This site asks a binder to do two jobs at once. Much of the surface is acidic, which favors positive charge, but nonpolar and aromatic side chains sit among the acids and need something greasy or flat against them. A few target arginines complicate matters further, since they repel the same positive groups that the acids attract.

The target is an acetyltransferase of the GNAT family from Vibrio, and the chain used here may be only one domain of it. GNAT enzymes move an acetyl group from acetyl-CoA onto a substrate. The binder is a 68-residue minibinder.

Target sequence: MTMEWLPAEDKHFARVLTRTNMTPYYDKYGIHWDDEMFDESWLHFDNFEIYNSGQRVGIVRFSHDDNAVYLRDLQIDAHHQNKGAGAATIHFAKQYCQQAAKSELRLRVFSDNPAKALYERLGFVTVGTDDSLIRMATPV

Starting binder sequence: MSEERAERIARKIKRVLKLSDSARVRIEQIDPDYVRVYIEDKGKKSELEVLIDGYGLMFNKEYSLVED

Folding the sequences together gives this model.
């Protein structure tokens, strides 16, 4: 398995993948998806594509403030899920956080998303809850 | 947040809540993804909290609106 994280240029791939993966949660929790909000985030986030052995398998996207890096999106194509790409990308995210000189990596995850268990195994702890969303953080 | 981003979010809130075109919406950022929203529409003033998460809006039901 050879993992690469390269600057993303394909906003359409990222939007379609994100909407596809997140629609079941958005529908369940009454969240009003907005393409304009995604498009705005593209301009302000650091966007990466995830490659496994030369094949594009997903996206990972970040923002940061003075205190922390925020993992805004980690989306893996359904055909490539559960094959270690998610865990490898979290290790990349920790390196990104160190290179940005931030001491904490933060994320939000729906309480019923199986990714929550992965984040816990990789050192994230719950630091708060906003309705159906769990805020998690790890020192880096 | 930027003034431009706040204006876009305010327009979305007006649309989702079906406020009048003359409604005034002011946004106060509480943390990176959480805002308090002040609305004046048709002589009524209200406040609510909105979660701006990822690519959608979720209205926090714990926040009460002002009644007639």
């Amino acid at each position: 398995m050879t993992m690469e994280w390269l600057p993303a240029e394909d906003k359409h791939f990222a939007r379609v993948l994100t909407r596809t993966n997140m629609t079941p949660y958005y529908d369940k929790y009454g969240i009003h998806w907005d393409d304009e909000m995604f498009d705005e985030s593209w301009l302000h986030f650091d966007n990466f594509e995830i490659y496994n052995s030369g094949q594009r398998v997903g996206i990972v996207r970040f923002s940061h403030d003075d205190n922390a890096v925020y993992l805004r999106d980690l989306q893996i194509d359904a055909h490539h899920q559960n094959k270690g790409a998610g865990a490898a990308t979290i290790h990349f995210a920790k390196q990104y956080c160190q290179q940005a000189a931030k001491s904490e990596l933060r994320l939000r995850v729906f309480s019923d998303n199986p990714a929550k268990a992965l984040y816990e195994r990789l050192g994230f702890v719950t630091v708060g809850t906003d309705d159906s969303l769990i805020r998690m953080a790890t020192p880096v | 947040m930027s003034e431009e981003r706040a204006e876009r979010i305010a327009r979305k809130i007006k649309r989702v809540l079906k406020l009048s075109d003359s409604a005034r919406v002011r946004i106060e950022q509480i943390d990176p993804d959480y805002v308090r929203v002040y609305i004046e529409d048709k002589g009524k003033k209200s406040e609510l909290e909105v979660l701006i998460d990822g690519y959608g809006l979720m209205f926090n039901k714990e926040y009460s609106l002002v009644e007639d």

On the target, the acids are mainly D34, E36, E40, D73, D130 and D131, the nonpolar and aromatic residues include Y26, I31, W33, M37, F38 and L133, and the arginines are R61, R72 and R108. Every structure and every binding outcome below was computed from modeled complexes of the two proteins; nothing was measured. Each step was compared with the baseline, meaning the best design up to that point. The starting binder could not be placed on the target with confidence, so its own contacts are unknown.

## Step 1: M58K

This replacement put a lysine at position 58, in the binder's strand 4. It outperformed the starting design in silico by a wide margin and became the baseline. There was no reliable view of what M58 had been doing. K58 hydrogen-bonded through its side chain to the backbone of target Y29, packed against I31 and formed a salt bridge with D131. The likely reason is charge: lysine can pair with an acid, and methionine cannot.

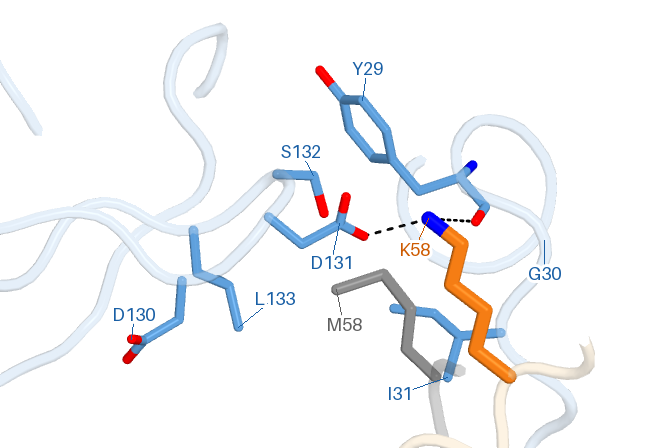
Close-up of M58K, with the old side chain in gray, the new one in orange and target residues, including Y29, I31 and D131, in blue. Here and below, any dashes link polar atoms that lie close in one sampled model; only those that persist from model to model count as bonds in the text.

## Step 2: R15I, Y55M, G56A

These replacements fell in helix 1 (R15), a loop (Y55) and the start of strand 4 (G56). Predicted affinity was far lower, and the baseline stayed. In the baseline, R15 made salt bridges with target D34 and E36. Y55 packed among T18, W33, F38, F45 and D73, and hydrogen-bonded to R61 and D73, while its backbone bonded to Y26 and D34. G56 lay lightly against Y26, W33 and M37, among others. The triple variant had no reliable pose, so its new contacts can't be read. Losing the arginine's charge and the tyrosine's polar ring probably hurt, but the three changes can't be separated.

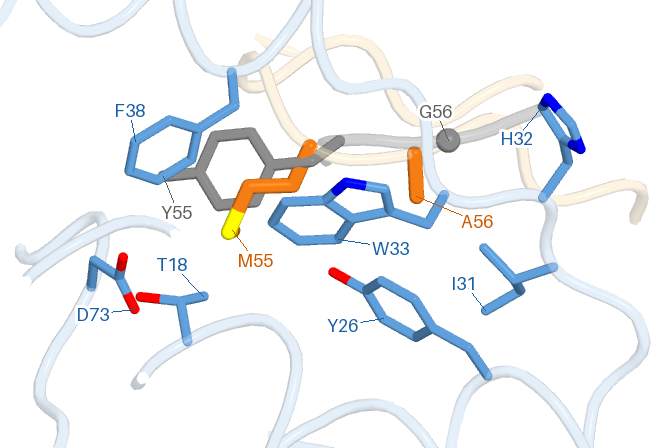
Close-up of Y55M and G56A, with target residues including Y26, W33, F38 and D73.

## Step 3: L51Y

Here a strand 3 leucine became tyrosine, and the variant scored level with the baseline, which was kept. L51 had only grazed target D131, and Y51 made no lasting contact with the target at all. With so little at stake on either side, a neutral result is unsurprising.

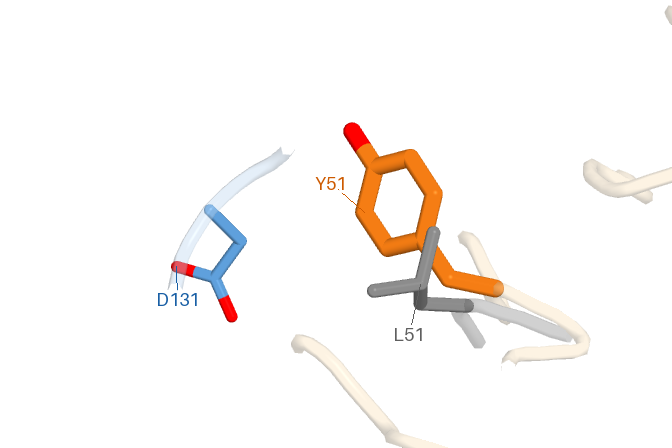
Close-up of L51Y, with target residue D131.

## Step 4: V16I, K18G, D53R

The three positions were in helix 1, a loop and strand 3. Together the replacements scored above the baseline, and all three were carried forward. I16 packed on target H32 just as V16 had, and position 18 touched nothing before or after. The visible change was at 53: D53 had paired with target R108, whereas R53 packed on I31 and L133 and formed a salt bridge with D130. Elsewhere, the binder's K12 picked up a salt bridge with E36, and its D33 picked up one with R108, though D33 also sat near the like-charged D130. Arginine's positive charge suits the acid at D130, but the gain belongs to the set.

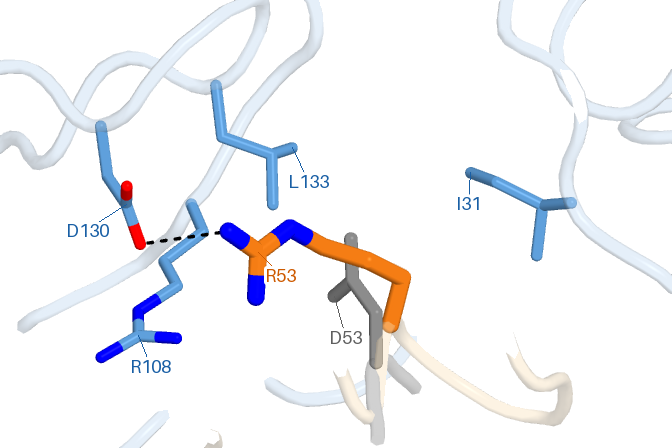
Close-up of D53R, with target residues I31, R108, D130 and L133.

## Step 5: G54E

G54 sits in the loop just before Y55. With glutamate there, the design was much less likely to bind, by the model, and the baseline stayed. G54 had made only light contact with target Y26 and M37. The variant had no reliable pose, so its contacts can't explain the drop. One plausible reading is that a large charged side chain fitted poorly where glycine had none.

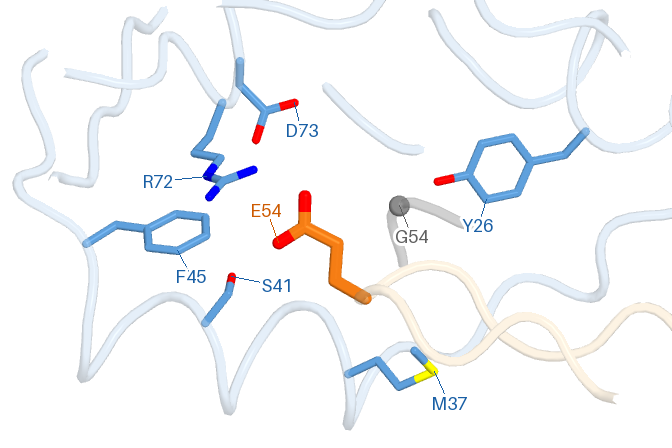
Close-up of G54E laid onto the earlier design's pose, with target residues including Y26, M37, R72 and D73.

## Step 6: V35L, S46A, N60I

These replacements lay in strands 2, 3 and 4. Predicted affinity rose, and all three joined the baseline. None of the positions had a lasting target contact, before or after, so the interface doesn't explain the gain. Each new side chain is either larger and nonpolar or less polar than the old one, which may have helped the binder's own fold, but that is a guess.

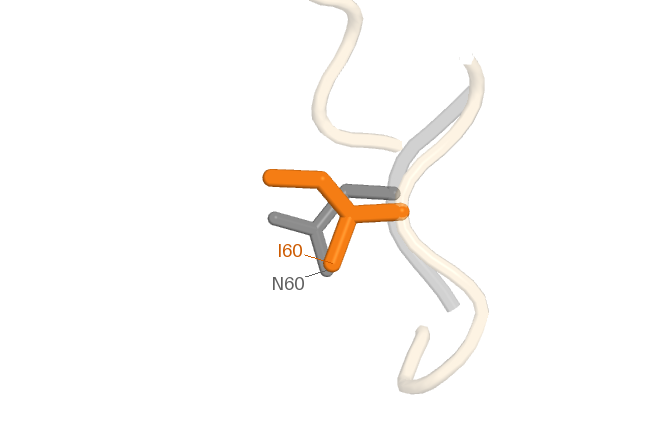
Close-up of N60I, with no target residue near enough to be drawn.

## Step 7: F59Y

This single replacement in strand 4 underperformed the baseline in silico, so F59 was kept. Both side chains packed on target H32, and the listed contact did not change. The only chemical difference is tyrosine's added hydroxyl, so the polar group may have been unwelcome at this spot.

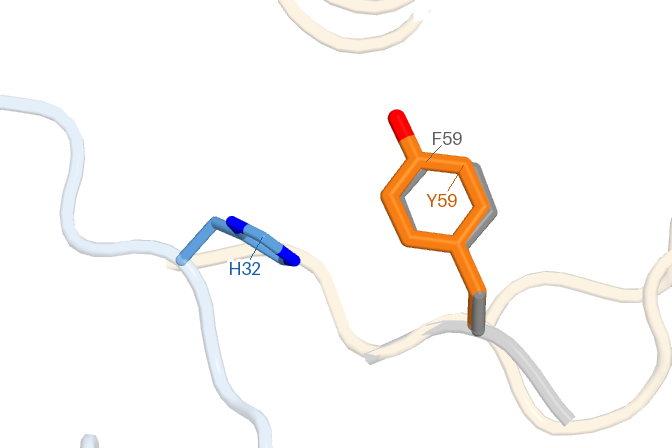
Close-up of F59Y, with target residue H32.

## Step 8: L51V, R53H

Both positions are in strand 3, and the pair came out even with the baseline, which stayed. V51 lost the faint touch on target D131. R53 had packed on I31 and paired with D130 while sitting near the like-charged R108; H53 gave up the D130 salt bridge but packed on I31, F110 and L133. The helix contacts were reshuffled too: R8 gained a salt bridge with D34 as K12 lost its own, and D33 lost its pairing with R108. Extra nonpolar packing may have made up for the lost charge pairing.

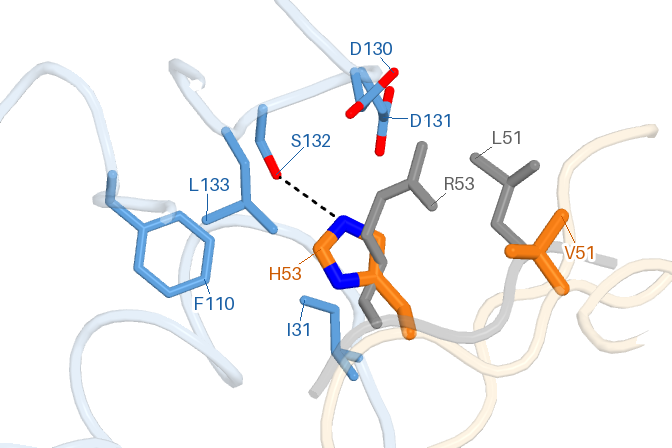
Close-up of R53H and L51V, with target residues including I31, F110, D130 and L133.

## Step 9: L57F, K58D, F59L

Three neighbors in strand 4 changed together. The variant scored below the baseline and was dropped. F57 kept the backbone pairing with target H32 and the packing on M37, and also packed on D34. K58 had bonded to the backbone of Y29 and paired with D131; D58 merely skimmed Y29, G30 and I31. L59 made only light contact with H32, where F59 had packed. Putting an acid beside D131 is the likeliest liability, though the phenylalanine was lost in the same step.

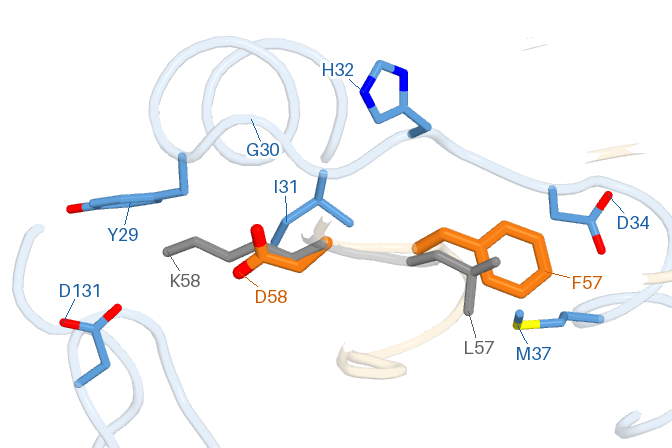
Close-up of L57F and K58D, with target residues including Y29, I31, M37 and D131.

## Step 10: K12Y, D33N

One replacement was in helix 1 and the other in a loop. Predicted affinity was essentially unchanged, and the baseline stayed. K12 had packed on target D34 and M37 and made salt bridges with D34 and E36. Y12 instead packed on W33 and D34 and bonded to the backbone of W33. N33 lost D33's salt bridge with R108, while R8 gained one with D34 and I9 packed on M37. An aromatic ring beside W33 may have offset the lost charge at position 12.

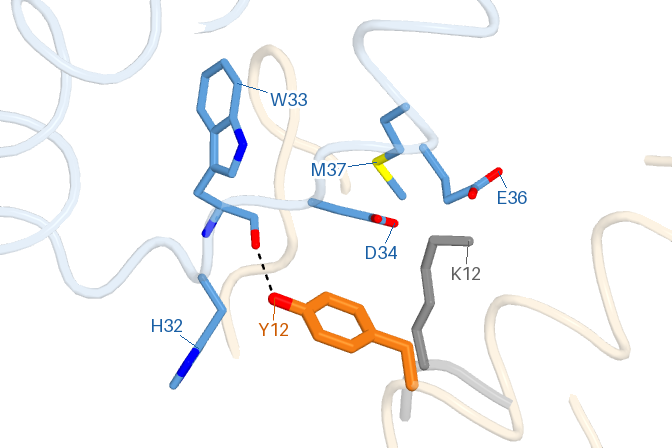
Close-up of K12Y, with target residues H32, W33, D34, E36 and M37.

## Step 11: K12R, R53V

This pair, in helix 1 and strand 3, was more likely to bind than the baseline, by the model, and both replacements were carried forward. R12 bonded to the backbone of target W33 and packed on D34, in place of K12's salt bridges with D34 and E36. V53 packed on I31 and L133, giving up R53's salt bridge with D130 but also its closeness to R108. I9 now packed on M37, and K58 packed on D131. Valine is a natural match for a nonpolar patch, but the step doesn't show which replacement mattered more.

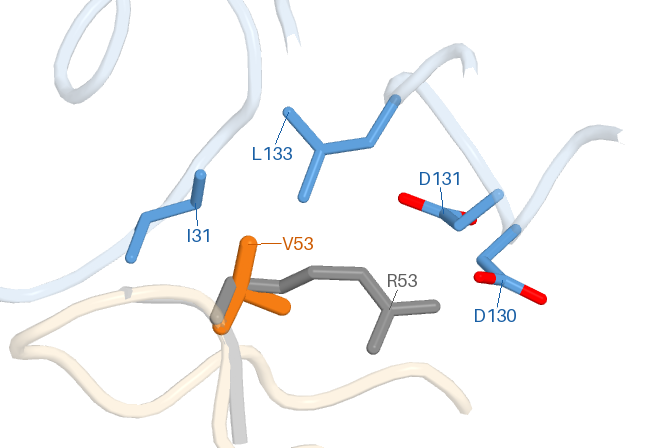
Close-up of R53V, with target residues I31, D130, D131 and L133.

## Step 12: S22D

This loop replacement scored about the same as the baseline, which was kept. Neither S22 nor D22 had a lasting contact with the target. A charge that meets no partner has little obvious way to change binding.

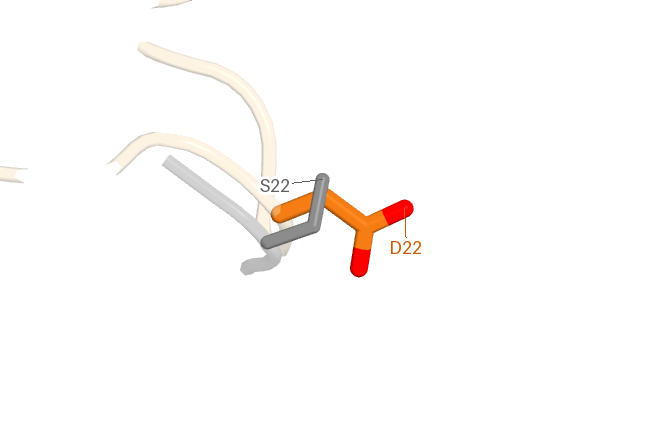
Close-up of S22D, with no target residue near enough to be drawn.

## Step 13: V53R, K61G

With arginine back at 53 in strand 3 and glycine at 61 in strand 4, the design showed no clear change in predicted affinity. The baseline stayed. R53 still packed on target I31 and regained the salt bridge with D130, but it lost the packing on L133 and again sat near R108. Position 61 touched nothing either way. The attraction to D130 and the repulsion from R108 may roughly have canceled.

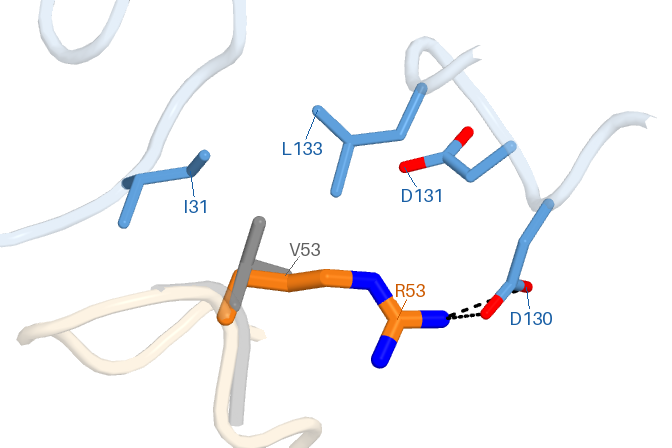
Close-up of V53R, with target residues I31, D130, D131 and L133.

## Step 14: R15E, G54E, E67L

These positions are in helix 1, the loop before Y55 and the loop at the far end of the chain. The variant ran level with the baseline, which was kept. Positions 15 and 67 had no lasting target contact before or after. E54 formed a salt bridge with target R108 and packed on L133, while V53 lost its own packing on L133. The new charge pairing may have paid for that loss. The contacts don't settle why glutamate at 54 was tolerated here and not in step 5, although the baseline had changed in between.

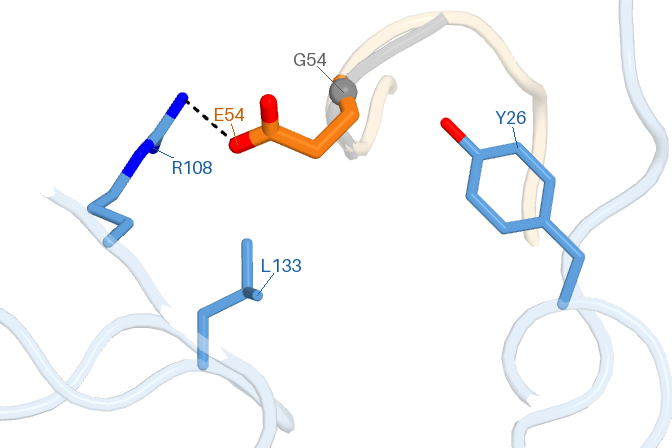
Close-up of G54E, with target residues Y26, R108 and L133.

## Step 15: R12E, G56M, K58Q

One replacement was in helix 1 and two were in strand 4. Together they fell far below the baseline in predicted affinity, and none was kept. E12 packed on target M37 but lost R12's bond to the W33 backbone and its packing on D34. M56 packed broadly on Y26, W33, D34, M37 and F38. Q58 kept the bond to the Y29 backbone, but had only a hydrogen bond to D131 in place of a salt bridge. Around them, R5 lost its salt bridge with E40 and I9 its packing on M37, while R15 gained pairings with D34 and E36. Removing positive charge from an acidic surface is a likely part of the cause.

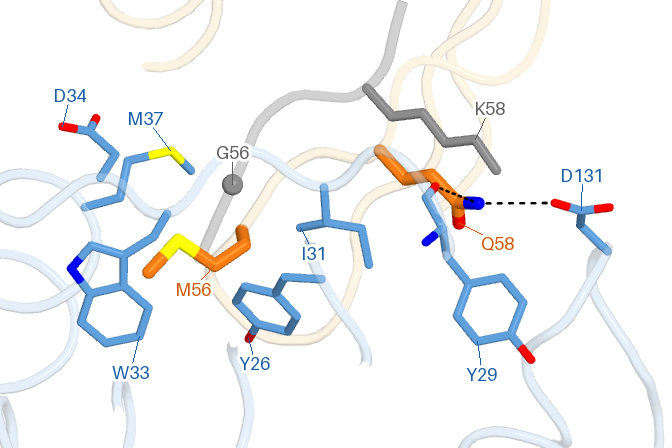
Close-up of G56M and K58Q, with target residues including Y26, W33, M37 and D131.

## Step 16: R8F, Y55S, G56S

These replacements, in helix 1, the loop and strand 4, made the design much less likely to bind, by the model. The baseline stayed. R8 had formed salt bridges with target D34, E36 and E40; F8 could only pack nearby. S55 kept the backbone bonds to Y26 and D34 and some packing on W33 and F38, but lost the side-chain bonds to R61 and D73. S56 packed on Y26 and bonded to the backbone of H32. R12 gained a salt bridge with D34, yet I9 and I16 lost their packing. The losses of charge and of an aromatic ring both fit the result, and they can't be told apart.

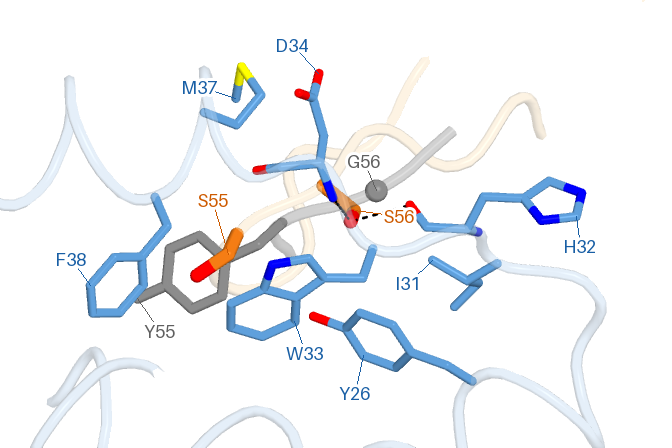
Close-up of Y55S and G56S, with target residues including Y26, H32, W33 and F38.

## Step 17: I9V, V53D

This pair, in helix 1 and strand 3, scored below the baseline, which stayed. V9 no longer reached target M37, where I9 had packed. D53 kept its packing on I31 and paired with R108, but lost L133 and sat near the like-charged D131. I52 also lost its packing on M37, while R11 and R12 gained salt bridges with the target's acids. Less nonpolar contact is the simplest reading.

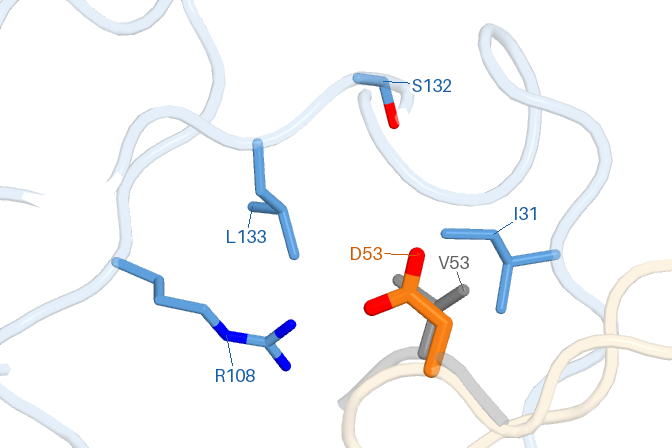
Close-up of V53D, with target residues I31, R108, S132 and L133.

## The resulting design

The best design overall was the one from step 11, with M58K, V16I, K18G, V35L, S46A, N60I, K12R and D53V relative to the start. It far outperformed the starting binder in silico, and its modeled interface was a confident one.

Final binder sequence: MSEERAERIARRIKRILGLSDSARVRIEQIDPDYLRVYIEDKGKKAELEVLIVGYGLKFIKEYSLVED

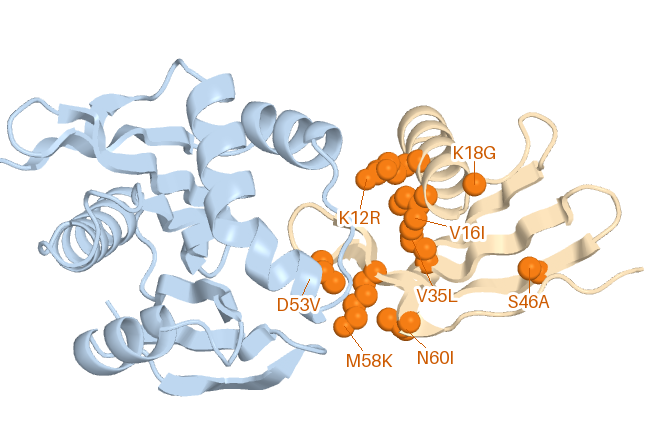
The whole final complex, with the target in pale blue, the binder in pale orange and the side chains that differ from the start as orange spheres.

## What this target wants from a binder

The predictions most clearly favor a lysine at 58, where it can reach the Y29 backbone and D131. It brought a large gain on its own, and both sets that removed it, for aspartate or glutamine, lost ground. Next to it, 59 favors phenylalanine against H32: tyrosine alone was worse, and leucine was worse within a set.

Helix 1 favors positive charge facing D34, E36 and E40, supplied by R5, R8 and R12. The sets with R8F and R12E both fell far, but tyrosine at 12 held level, so charge is not strictly required there. I9 and L57 supply nonpolar packing on M37; changes at either appeared only in losing sets.

Y55 and G56 look best left alone. Y55 combines ring packing with hydrogen bonds to R61 and D73, and every set that altered either position did much worse, though neither was tested singly. G54 is less certain, since glutamate was very costly alone but neutral in a later set.

Position 53 is more forgiving. Valine, arginine and histidine all appeared in designs that held up, with I31 packing common to them, while returning to aspartate came with a loss. Position 51 tolerated changes as well.

What the predictions advise against is acid facing the target's acids, especially at 12 and 58, and giving up the aromatic side chains at 55 and 59. Positions away from the interface can still matter, as step 6 suggests, but its contacts don't say why.